Engineer: The target is a Rieske domain-containing protein from Pseudomonadota.

Target sequence: MNTERLLCALDDLPDGGSRGMLREGLDDRLCVVRQGDDVFVWLNDCPHEHRPMEYRQDRFLSGDGRHIVCYAHSAHFDIRTGRCFAGPCIGQRLTKVPALVANGKVWIPVELPSIFD

Starting minibinder sequence: PERFIELVDEYVEFIAEGDPEMALAVRLGADDLLYMKKDGATKEEILNAIEGFVNSYDYKAFKKKLPEFSKEELKKIIFNTLAEALQ

A model of the two together, with the target as the first chain:
């Protein structure tokens, strides 16, 4: 049984940018952020009201690229920890999806965490 | 953009008294709105973002300084001011 799946190639991600993945209807399930050779994967679910975070496809970051933003309510999250440090849900966290970057590829678990994990 | 920044600074000063977390949130939210405009967001996308922004606060600090205004009146005033400043 495979416990991991290929999410994307590293080169599919803009360095210093973000991208939505695993589209379901009009929204992507994942918020994926790349910083050099590091990739951070989060469920696209803002803990405040459980809404998608991007205001437009792939737009998950602040203008300077330093924060993940839920554009529905202007909540700001640390990219590396998923912790909200500004806005209506300070102290809450995005739900992490463990990611492995190896050989120019990004892998995630086949079973995604639930929003309450 | 200079007028919008001035308005945000006024709101931050007004709100920031005794609530530095709120002041940071307002500054970052204003930065997000400016970025959306520069990134080509539509008028409707910007107005929706402003609505979400003004609805996310409990307005206790505003009510303390302006007790004659209801929460809904404060929301409308702030919404309209930010929407005009971003046009």

Analyst: All structures and outcomes here are computed rather than measured, with each substitution's effect inferred from how a model rates the predicted interface.

Engineer: The first round is E to W at position 21, in the binder's second helix, where E21 rests against target I90. What happens?

Analyst: The substitution is predicted to be deleterious, so the starting design remains the incumbent, the best so far and the basis for the next round. W21 still meets I90, but binder L24 loses target A86 and binder S56 loses target P88. The bulky indole may nudge the binder out of its fit.

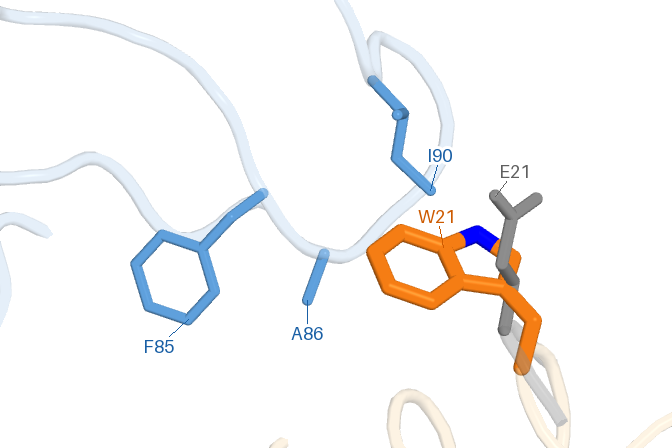
E to W at position 21, with the old side chain in gray, the new one in orange and target F85, A86 and I90 in blue. These views use one predicted model apiece and draw its polar contacts as dashes; the text follows the consensus of the predictions, so the two can differ.

Engineer: Next is D to I at position 39, in the same helix. D39 hydrogen bonds to target Y55 and lies against target R59, forming a salt bridge with it.

Analyst: That is expected to reduce affinity, and D39 stays. Isoleucine only grazes Y55 and R59, and binder L24 comes away from target A86. A hydrocarbon side chain can neither accept a hydrogen bond nor pair with arginine's charge, which probably explains the loss.

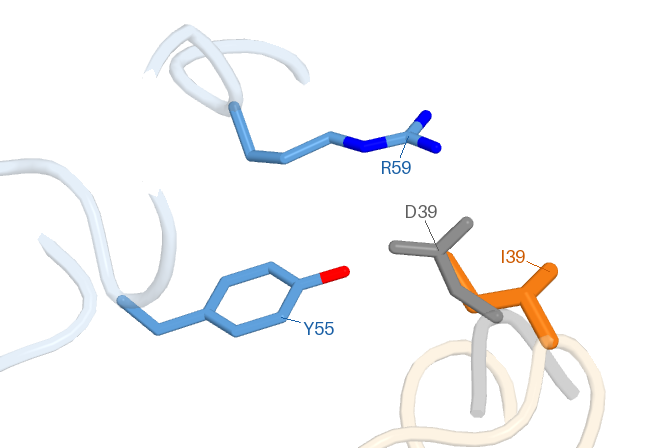
D to I at position 39, beside target Y55 and R59.

Engineer: What about L to Y at position 28? This helix 2 leucine sits against target H76.

Analyst: The prediction is neutral, so the incumbent keeps L28. The tyrosine reaches target H67, F85 and A86 as well as H76. There seems to be room for a ring, but the wider contact brings no clear advantage.

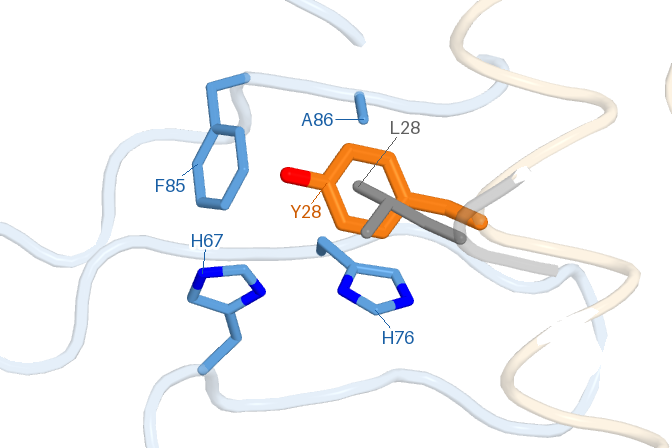
L to Y at position 28, among target H67, H76, F85 and A86.

Engineer: Binder Y35, also in helix 2, lies over target G63. How does Y to E at position 35 fare?

Analyst: It is predicted to be deleterious and is dropped. The variant cannot be placed reliably on the target, so its contacts can't be read. Glycine leaves the loop backbone exposed, and a flat ring may cover that surface better than a charged, flexible side chain.

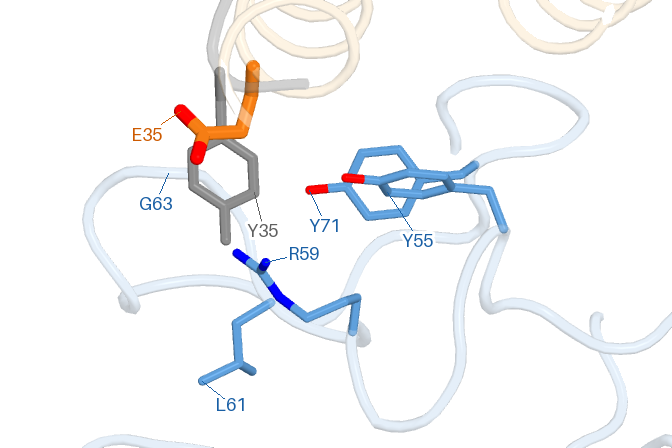
Y to E at position 35, with target Y55, R59, L61, G63 and Y71.

Engineer: Then comes L to F at position 24, where the helix 2 leucine touches A86 on a target strand.

Analyst: Affinity is expected to fall, so L24 is retained. The phenylalanine meets target F85 in place of A86. Meanwhile binder S56 leaves target P88 and gains a hydrogen bond to the backbone of target H73. The larger, stiffer side chain may shift the binder into a less favorable position.

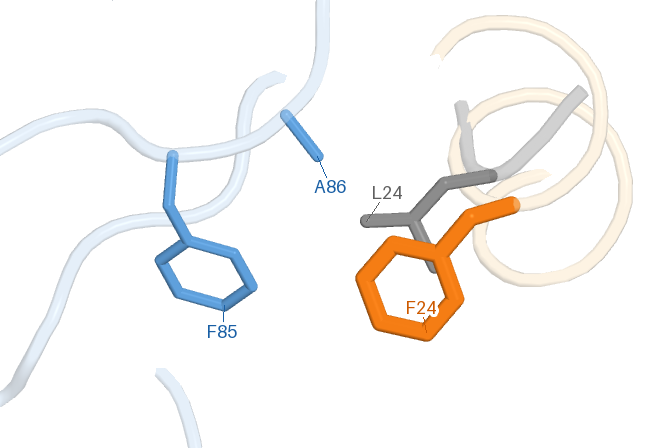
L to F at position 24, next to target F85 and A86.

Engineer: And Y to N at position 35, replacing the ring that covers target G63?

Analyst: This is predicted to be deleterious, and the incumbent stands. Asparagine still contacts G63, although binder L24 loses target A86. Simply reaching the glycine appears insufficient, perhaps because a small amide offers much less surface than a ring.

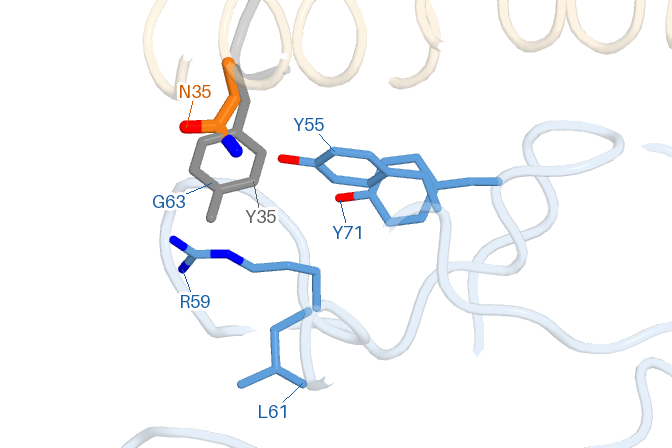
Y to N at position 35, shown with target Y55, R59, L61, G63 and Y71.

Engineer: In helix 4, binder K71 has no lasting contact with the target. What does K to E at position 71 do?

Analyst: Predicted affinity is essentially unchanged, and the lysine stays. Glutamate makes no steady contact either, so the charge reversal is probably too far from the target to matter.

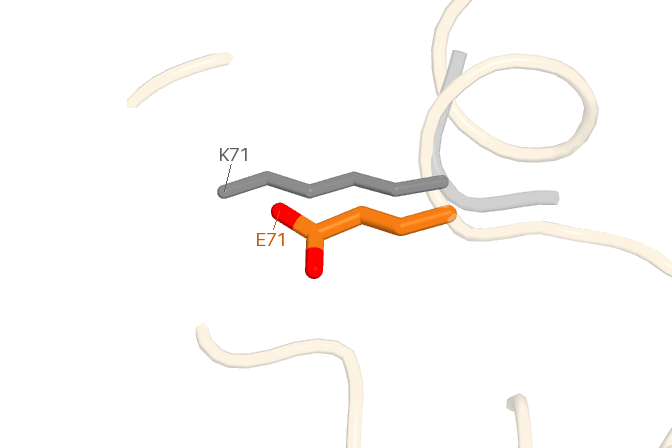
K to E at position 71 of the binder, with no target residue near enough to draw.

Engineer: The next round is Y to S at position 35, again changing the tyrosine on target G63.

Analyst: Serine is expected to reduce affinity and is not carried forward. It only brushes G63, and binder D39 no longer nestles against target R59. Keeping a hydroxyl does not compensate, which suggests that tyrosine's ring is the useful part.

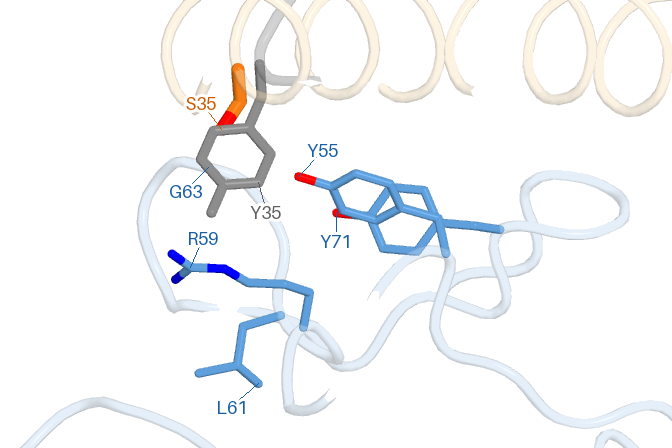
Y to S at position 35, near target Y55, R59, L61, G63 and Y71.

Engineer: Binder D32, in helix 2, leans on target Y71 and hydrogen bonds to target H76. What follows from D to L at position 32?

Analyst: The substitution is predicted to be neutral, leaving D32 in place. Leucine gives up the hydrogen bond, keeps Y71 and adds target V69. Extra nonpolar contact plausibly offsets the lost polar one.

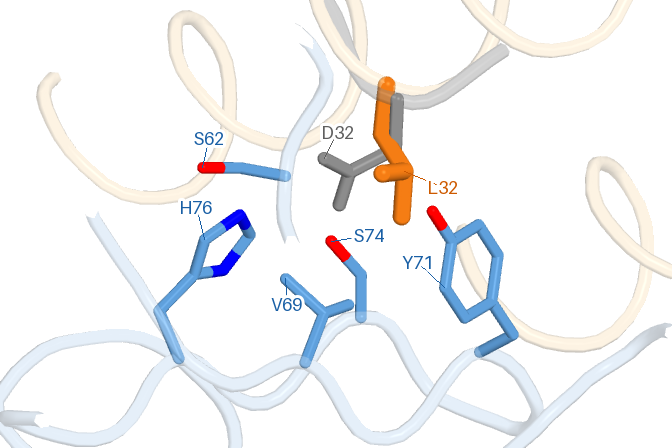
D to L at position 32, with target S62, V69, Y71, S74 and H76.

Engineer: How about A to T at position 49, in helix 3? The alanine only just reaches target Y71.

Analyst: It is expected to enhance affinity, and this variant becomes the incumbent. T49 forms a hydrogen bond to the backbone of target Y71. The gain probably comes from giving that loop backbone a polar partner, which alanine's methyl group cannot be.

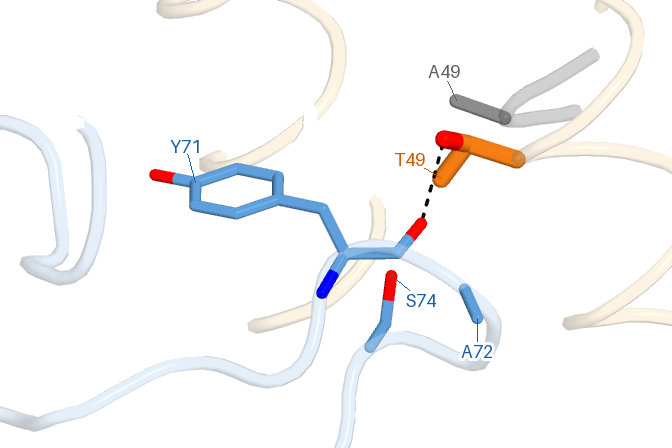
A to T at position 49, beside target Y71, A72 and S74.

Engineer: From there, T to N at position 49 replaces the threonine bonded to the backbone of target Y71.

Analyst: No real change in affinity is predicted, so T49 is kept. Asparagine preserves the backbone hydrogen bond and adds another to target S74. The shared backbone bond looks like the important feature, with the addition bringing no evident benefit.

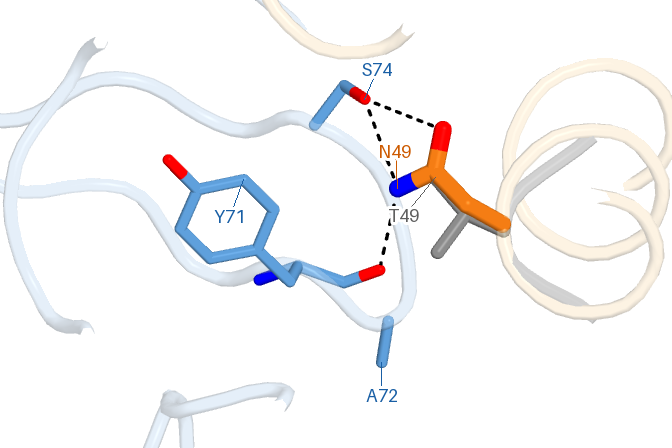
T to N at position 49, with target Y71, A72 and S74.

Engineer: What of E to M at position 21, where the glutamate lies against target I90?

Analyst: The prediction is deleterious, and E21 remains. Methionine makes only glancing contact with target F85 and I90. A nonpolar residue might seem a natural partner for isoleucine, yet neither it nor tryptophan matches glutamate. The site may be partly exposed to water, though the contacts don't settle that.

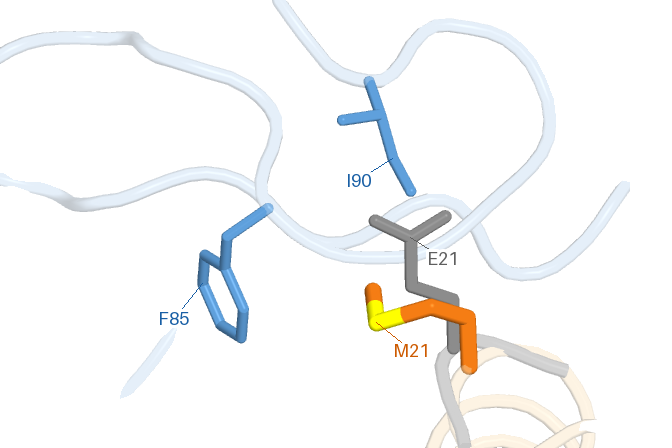
E to M at position 21, near target F85 and I90.

Engineer: Binder M36, in helix 2, contacts target Y55 and Y71. What is the effect of M to V at position 36?

Analyst: It is expected to reduce affinity sharply, so the incumbent keeps methionine. No dependable arrangement of the complex emerges. Methionine's long, flexible chain suits aromatic rings, whereas valine is probably too short to reach these tyrosines and is also less favorable in a helix.

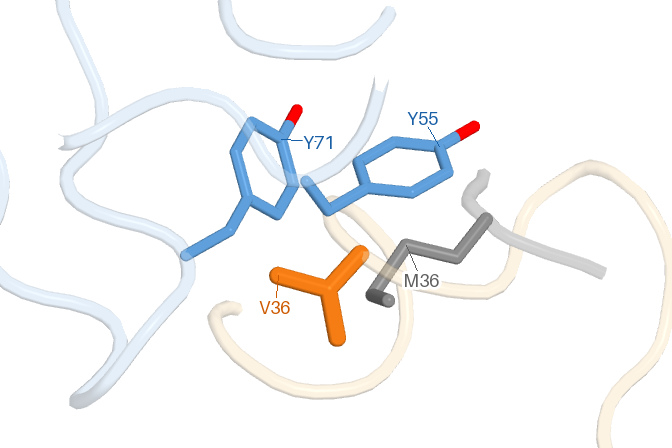
M to V at position 36, with the variant laid onto the earlier design's pose beside target Y55 and Y71.

Engineer: Now D to V at position 39. In the incumbent, D39 touches target Y55 and R59, with a hydrogen bond to Y55, a salt bridge to R59 and a backbone hydrogen bond to target R56.

Analyst: Valine is predicted to be deleterious and is set aside. Only a faint contact with Y55 survives. Elsewhere, binder Y35 loses target Y71, binder A41 loses target Y55, and binder T49 loses its bond to the target backbone. As with isoleucine, removing the carboxylate seems to release a polar anchor.

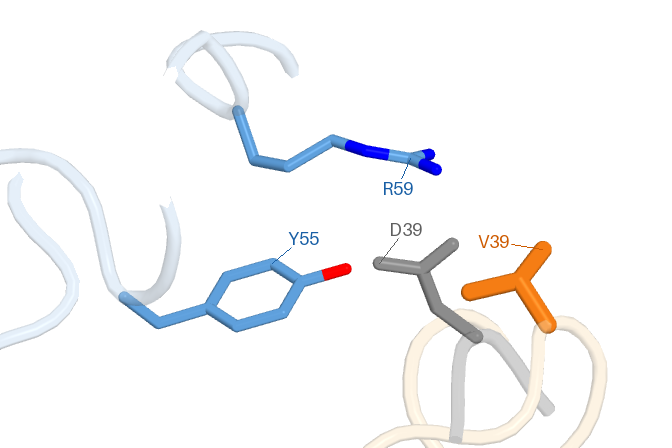
D to V at position 39, next to target Y55 and R59.

Engineer: The incumbent's Y35 rests on target G63 and Y71. How does Y to W at position 35 compare?

Analyst: It comes out neutral in the prediction, and Y35 stays. Tryptophan covers G63, though it gives up Y71. Since glutamate, asparagine and serine all fall short, the position appears to want a large aromatic side chain.

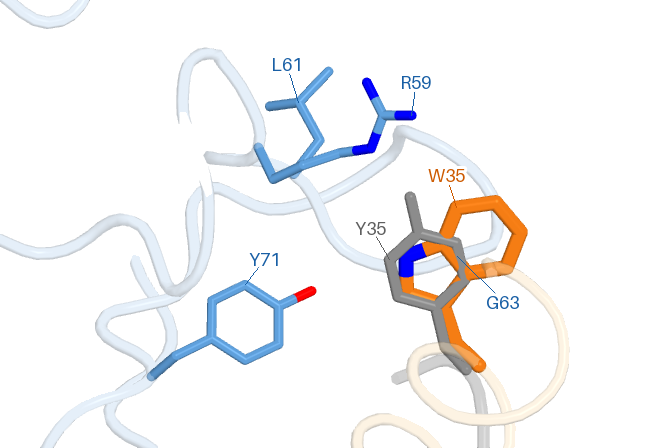
Y to W at position 35, with target R59, L61, G63 and Y71.

Engineer: Next is A to S at position 25, in helix 2, where the alanine skims target G87.

Analyst: That is predicted to be beneficial, so S25 joins T49 in the new incumbent. The serine hydrogen bonds to the backbone of G87. Much as at position 49, a small polar side chain probably helps by engaging loop backbone that alanine merely approaches.

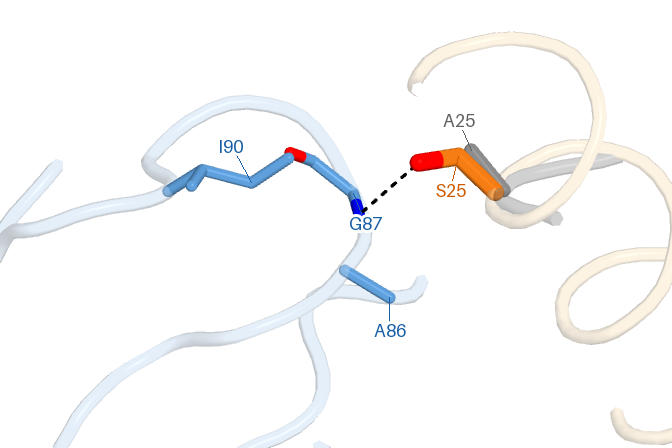
A to S at position 25, beside target A86, G87 and I90.

Engineer: And D to L at position 58? This helix 3 aspartate makes no consistent contact with the target.

Analyst: The substitution is expected to enhance affinity greatly, and it is carried forward. L58 has no steady target contact either, although binder L24 gains contact with target F85. The contacts don't explain so large an effect. Leucine favors helices more than aspartate does and might stabilize the binder's own fold, but that is conjecture.

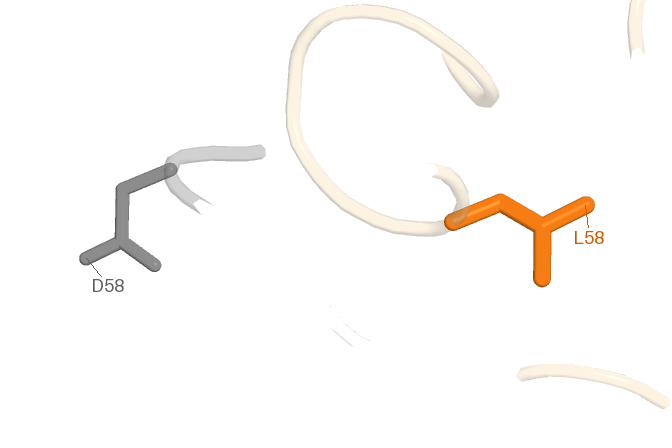
D to L at position 58, with the old binder laid onto the new pose and no target residue near enough to draw.

Engineer: Which design ranks best overall?

Analyst: The one combining A to S at position 25, A to T at position 49 and D to L at position 58. Its predicted interface is confident, and it ranks far above the start.

Final sequence: PERFIELVDEYVEFIAEGDPEMALSVRLGADDLLYMKKDGATKEEILNTIEGFVNSYLYKAFKKKLPEFSKEELKKIIFNTLAEALQ

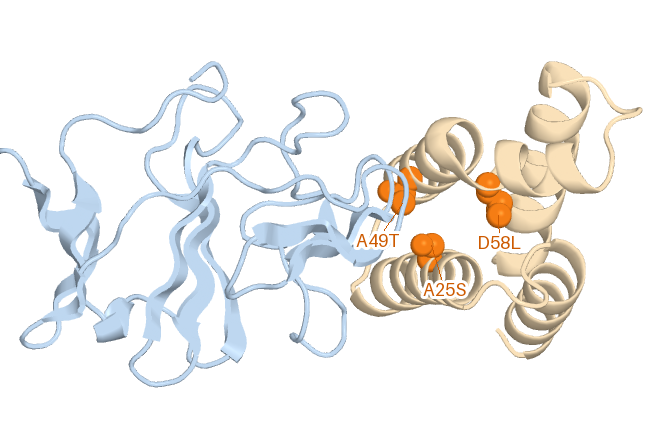
The whole final complex, with the target in pale blue, the binder in pale orange and the side chains that differ from the start as orange spheres.

Engineer: So what does this target want from a binder?

Analyst: The predictions favor an interface carried by binder helices 2 and 3. Around target Y55, R59, G63 and Y71, they favor a large aromatic residue at binder position 35, a long, flexible methionine at 36 and an aspartate at 39 for its hydrogen bond and salt bridge. They also favor small polar side chains that bond to the target's loop backbone: serine at 25 for G87, and threonine or asparagine at 49 for Y71.

Near target F85 and I90, binder L24 and E21 are preferred over the alternatives tried. Binder position 28 accepts leucine or tyrosine, and 32 accepts aspartate or leucine. Leucine is strongly favored over aspartate at 58, apparently for indirect reasons. Binder E45 forms a salt bridge with target R56, and binder F53, S56 and Y57 lie along the patch around target H73 and P88, but their preferences are untested.

The predictions argue against nonpolar replacements at 39, small or acidic residues at 35, tryptophan or methionine at 21, phenylalanine at 24 and, most strongly, valine at 36.